Biochemist: The target is a hemerythrin-like domain-containing protein from Pseudomonadota.

Its sequence: MAYFTWSEELRVGNSFIDSDHQKLISLVNRLHDAMAQGHGKDILGKIFDELIRYTREHFTREEEHMQKIRYADFAAHKQEHDKLIKDVVDLQSKFNAGNGMLSVQVSGFLRNWLVNHIMKTDTKLASALQAA

The starting antibody Fv, numbered sequentially along each chain: VH: QVQLTESGPGLVAPSQSLSITCTVSGFSLTHNKMHWVRQPPGKGLEWLVVIYPDGSPKYNSALKSRLSISKDNSKSQVFLKMNSLQTDDTAMYYCARLLNEDYWGQGTTLTVSS VL: DIELTQSPATLSVTPGDSVSLSCRASQSVEINLHWYQQKSHESPRLLIKYADTLESGIPSRFSGSGSGTDFTLSINSVETEDFGMYFCQQAKSSPKTFGGGTKLEIK

Structural biologist: Every structure and binding outcome here is predicted by computer rather than measured.

Biochemist: The first trial makes light N32→S and light K92→P. What happens?

Structural biologist: It ranks far lower than the start, which remains the working design. N32 in CDR-L1 only grazes target S7, but K92 in CDR-L3 hydrogen-bonds to target T5 and the W6 backbone. Proline cannot donate those bonds, which may matter, though the variant's placement is too uncertain to tell.

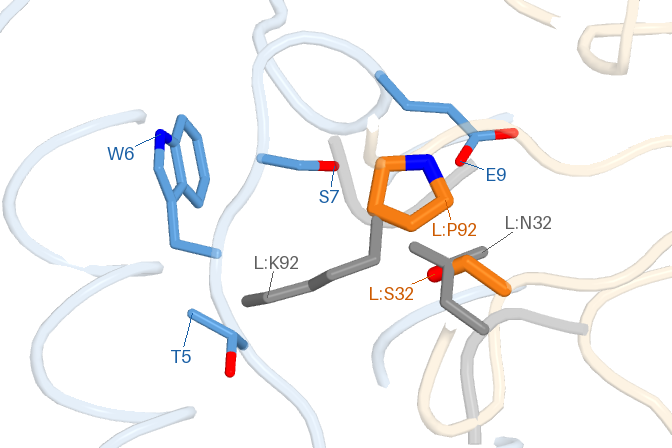
Light K92→P and N32→S near target T5, W6 and S7, with old side chains gray, new ones orange and target residues blue. These views use one predicted model apiece and draw its polar contacts as dashes; the text counts only contacts that most of the models share.

Biochemist: What about light I31→A with light D52→R?

Structural biologist: Predicted binding is much weaker, with no dependable arrangement of the complex. I31 rests against target Y3, F4 and R111, while D52 in CDR-L2 forms a salt bridge with R111. Alanine offers less surface and arginine would face a like charge, so either could be responsible.

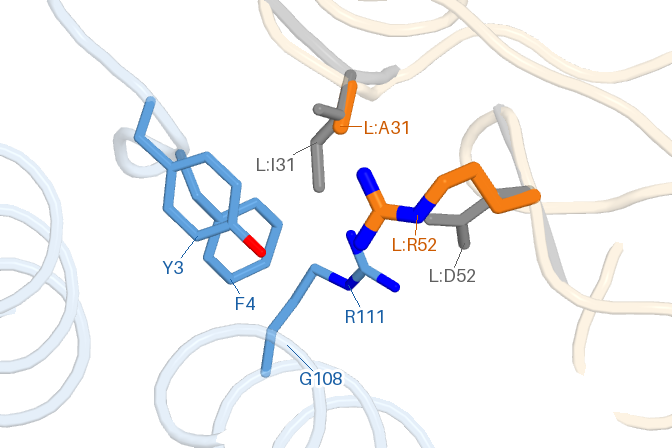
Light I31→A and D52→R, overlaid on the earlier pose, near target Y3, F4 and R111.

Biochemist: Next come heavy K33→R and light E30→G.

Structural biologist: These come out far behind in the prediction, which cannot place the variant reliably. K33 in CDR-H1 binds target E9 through a salt bridge and a backbone hydrogen bond. E30 lies against target A2 and T5, hydrogen-bonding to the latter. Arginine keeps the charge but changes shape, and glycine removes a side chain altogether.

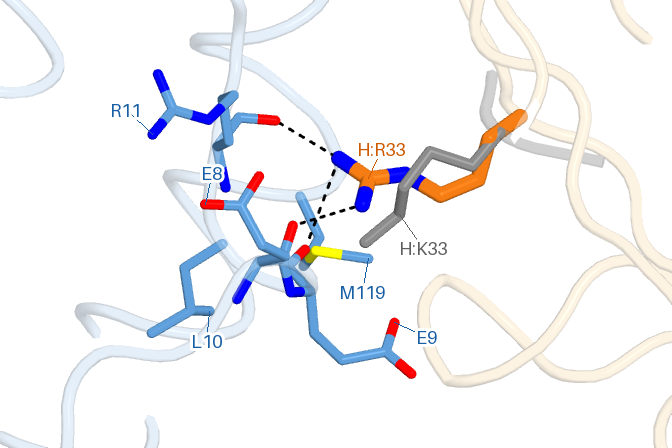
Heavy K33→R near target E9, R11 and M119.

Biochemist: And heavy D54→Q with heavy N100→Y?

Structural biologist: The ranking is essentially unchanged, so the working design stays. In CDR-H2, Q54 trades the salt bridge to target R11 for contact with Q130 and a hydrogen bond to the V12 backbone. In CDR-H3, Y100 keeps asparagine's contacts with target M119 and K120 and adds V115. Heavy H31 and Y52 lose contacts, so gains and losses may cancel.

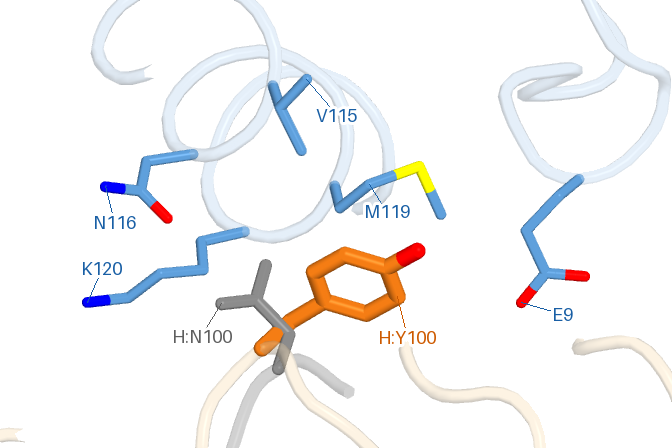
Heavy N100→Y near target V115, M119 and K120.

Biochemist: Suppose heavy N100→Y comes with heavy S56→D, light T53→Q and light A91→Y.

Structural biologist: That is a poorer predicted binder. D56 turns a hydrogen bond with target R11 into a salt bridge, Y100 adds target V115 and N116, and Y91 leans on target E9. However, Q53 leaves target R111 for N112, and other residues lose contacts with target A2, F4 and T123. Attractive local gains may be disturbing the wider fit.

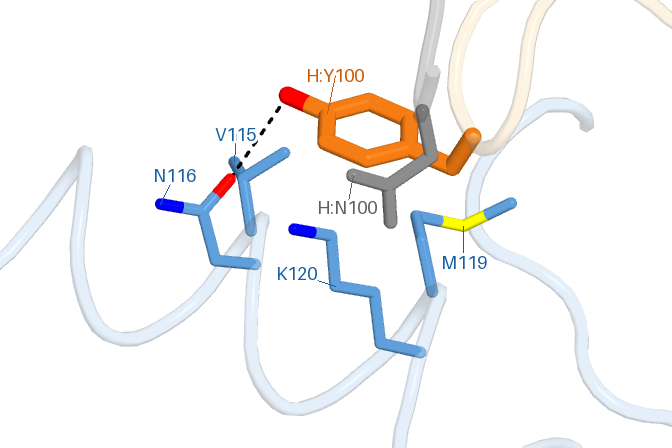
Heavy N100→Y beside target V115, N116, M119 and K120.

Biochemist: How do heavy K33→H and light N32→Y fare?

Structural biologist: They are predicted to boost binding greatly, and this becomes the working design. Where asparagine hardly reached the target, Y32 lies against F4, T5, S7 and L10 and hydrogen-bonds to the T5 backbone. H33 touches target E9 and M119 and bonds to the R11 backbone. E9 loses its salt bridges to heavy K33 and light K96 but gains a hydrogen bond from light H34. A closer fit seems to outweigh the lost charge pairing, though neither edit is isolated.

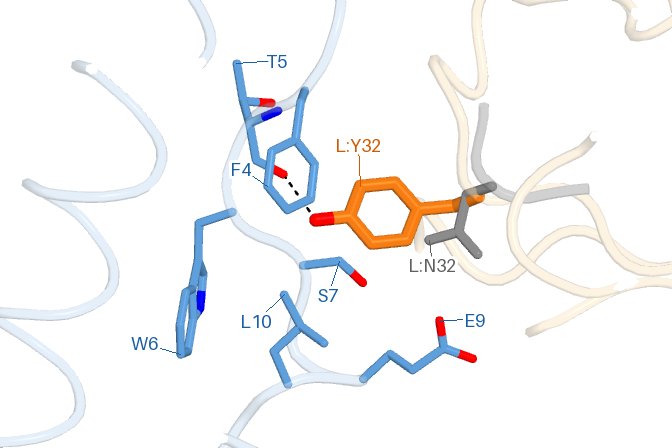
Light N32→Y among target F4, T5, S7 and L10.

Biochemist: Now take heavy Y52→H with light E30→V, Y32→L and A91→G.

Structural biologist: The variant ranks far below the working design, and its position on the target is unclear. The edits shrink heavy Y52, which touches target R11, and light A91, which touches E9. They also remove the polar groups of light E30 and Y32 beside target T5. No single culprit can be picked out.

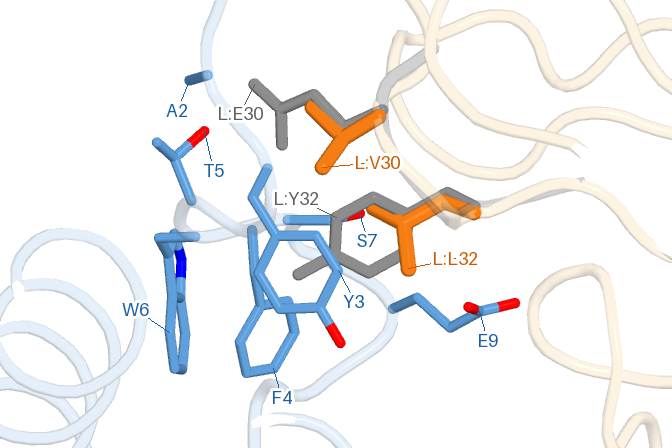
Light E30→V and Y32→L, overlaid on the earlier pose, near target Y3, F4, T5 and S7.

Biochemist: What follows from heavy Y52→K plus light K92→W?

Structural biologist: A much poorer predicted binder, with no trustworthy pose. Lysine puts a positive charge where Y52 meets target R11, and tryptophan may be too rigid and bulky to reproduce K92's bonds to target T5 and W6.

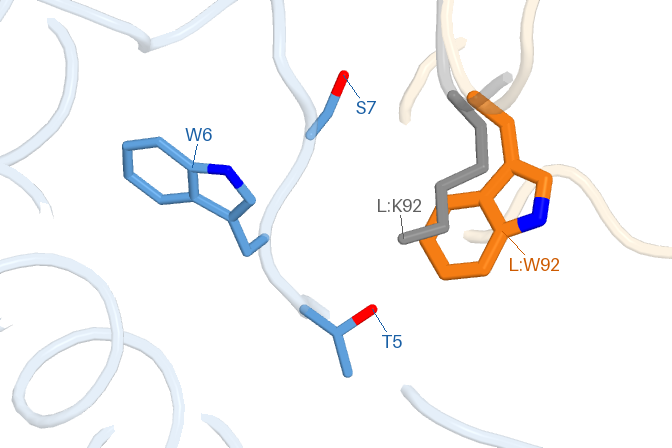
Light K92→W, overlaid on the earlier pose, near target T5, W6 and S7.

Biochemist: The next trial combines heavy H33→K and N100→P with light Y32→M and K92→L.

Structural biologist: Predicted binding is far weaker, and the placement is unresolved. Both recently gained rings disappear, leucine cannot match K92's side-chain hydrogen bonds, and proline may distort CDR-H3 where N100 meets target M119 and K120.

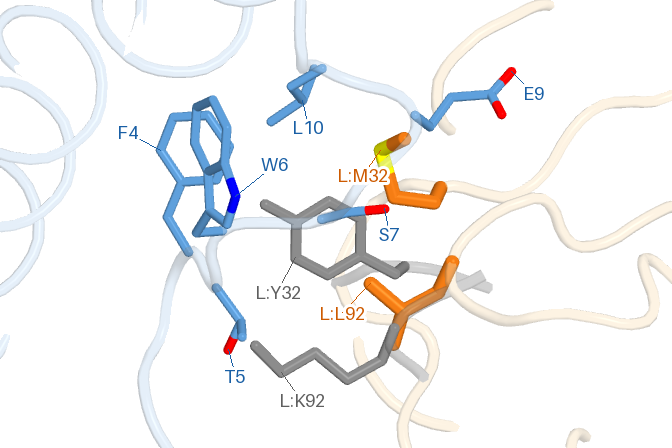
Light Y32→M and K92→L near target F4, T5, W6 and S7.

Biochemist: What do light Y50→L and light K92→H do?

Structural biologist: Together they are predicted to diminish binding sharply. L50 in CDR-L2 keeps tyrosine's contact with target V115 but exchanges E9 for R111. H92 merely brushes target T5 and S7, losing lysine's hydrogen bonds, and light Y32 slips off target L10. Lysine's reach may be important here, though it never changes alone.

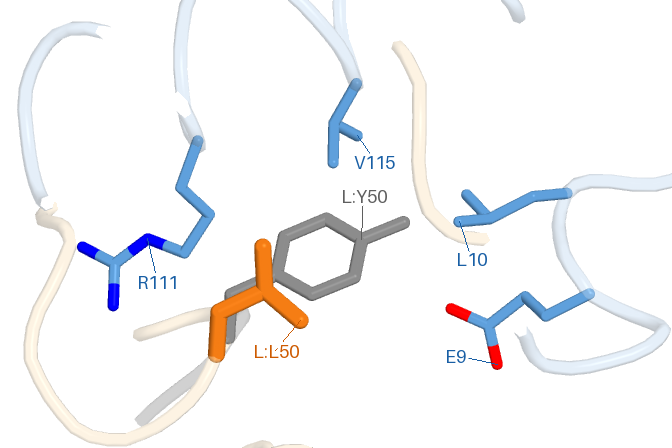
Light Y50→L near target E9, R111 and V115.

Biochemist: And heavy S56→G with light I31→V?

Structural biologist: This pair comes out ahead in the prediction and is carried forward. V31 keeps isoleucine's contacts with target Y3, F4 and R111 and adds a hydrogen bond between its backbone and that of Y3, perhaps because the shorter branch allows a closer approach. G56 gives up its hydrogen bond to target R11, while nearby heavy D54 gains contact with G13.

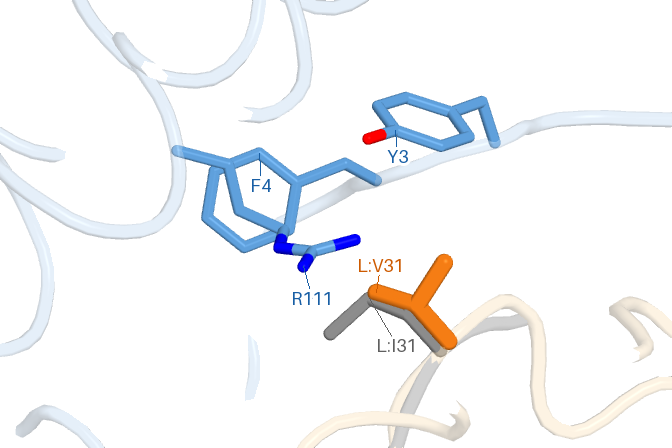
Light I31→V beside target Y3, F4 and R111.

Biochemist: Then we have heavy H31→D, P57→A and N100→I, with light K96→Y.

Structural biologist: The result ranks higher and becomes the working design. Heavy 100, by now touching only target K120, also reaches N116 and M119 as isoleucine, a plausible hydrophobic gain. D31 keeps histidine's contacts with target T123 and K124, including the backbone hydrogen bond to T123. Position 57 has no lasting contact either way, and light 96 stays marginal near target E9. The credit cannot be divided.

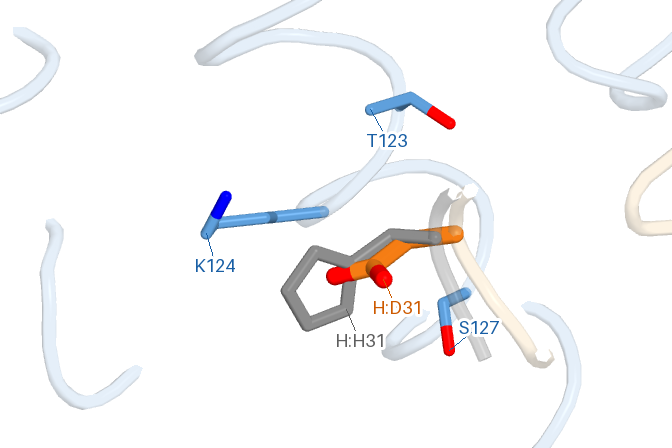
Heavy H31→D near target T123, K124 and S127.

Biochemist: How about heavy T30→H and light Y32→L?

Structural biologist: Predicted binding is weaker. H30 still hydrogen-bonds to target S127, now through its own backbone. L32 retains only target F4, losing T5, S7 and L10 along with tyrosine's bonds to the target backbone. Light K92 also lets go of target W6. The lost tyrosine looks the likelier cause.

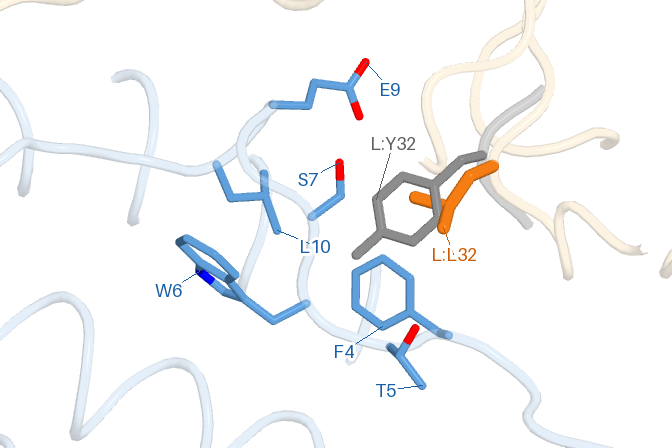
Light Y32→L near target F4, T5, S7 and L10.

Biochemist: What happens with heavy I100→G and light Y32→R?

Structural biologist: They fall far behind in the prediction. G100 abandons target N116, M119 and K120. R32 keeps F4, hydrogen-bonds to T5 and S7 and forms a salt bridge with E9, but loses L10. Light H34 and A91 lose their hydrogen bonds to the target too. The new charge pair apparently cannot compensate.

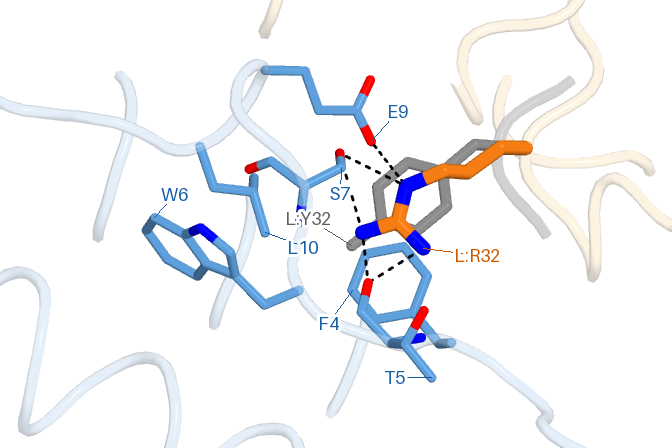
Light Y32→R near target F4, T5, S7 and E9.

Biochemist: And heavy H33→K with light V31→I?

Structural biologist: This ranks much lower, leaving the working design in place. K33 only bonds to the target E9 backbone, giving up histidine's contacts with R11 and M119. I31 keeps target F4 and R111 but loses Y3, and heavy T30 and D31 lose their hold on target S127 and T123. These reversions support the earlier edits without separating their effects.

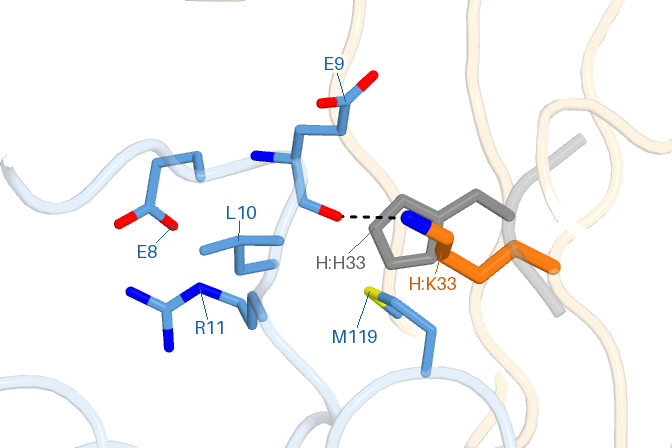
Heavy H33→K near target E9, R11 and M119.

Biochemist: Which design is best overall?

Structural biologist: The one carrying heavy H31→D, K33→H, S56→G, P57→A and N100→I with light I31→V, N32→Y and K96→Y. It ranks far above the start, with a confidently predicted interface.

Its sequence: VH: QVQLTESGPGLVAPSQSLSITCTVSGFSLTDNHMHWVRQPPGKGLEWLVVIYPDGGAKYNSALKSRLSISKDNSKSQVFLKMNSLQTDDTAMYYCARLLIEDYWGQGTTLTVSS VL: DIELTQSPATLSVTPGDSVSLSCRASQSVEVYLHWYQQKSHESPRLLIKYADTLESGIPSRFSGSGSGTDFTLSINSVETEDFGMYFCQQAKSSPYTFGGGTKLEIK

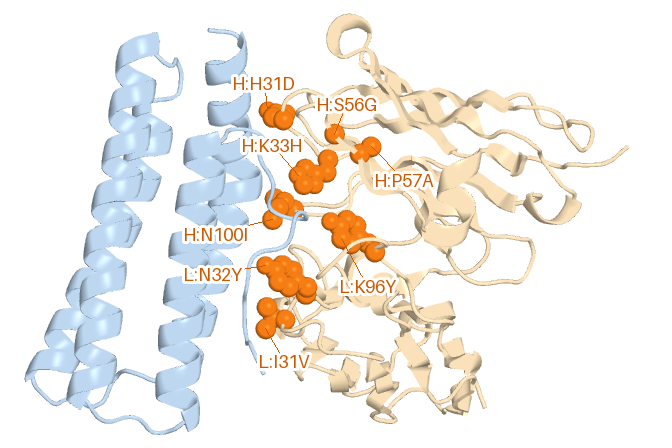
The final complex, with the target pale blue, the binder pale orange and side chains that differ from the start as orange spheres.

Biochemist: What does this target want from a binder?

Structural biologist: The predictions favor a close, hydrogen-bonded fit along its N-terminal loop. On the light chain, that means glutamate at 30 for target T5, a compact branched residue at 31 for Y3 and F4, tyrosine at 32 spanning F4 to L10, and lysine at 92 for T5 and W6. Light H34 and Y50 hydrogen-bond to target E9, and light D52 pairs with R111.

On the heavy chain, they favor histidine at 33 between target E9, R11 and M119, tyrosine at 52 against R11, and a hydrophobic side chain such as isoleucine at 100 against N116, M119 and K120. Heavy 30 and 31 add hydrogen bonds to target S127 and T123.

They argue against replacing light Y32 or K92, putting glycine or proline at heavy 100, placing positive charges beside target R11 or R111, and adding salt bridges at the expense of fit. Since edits always come in groups, each individual preference remains an inference.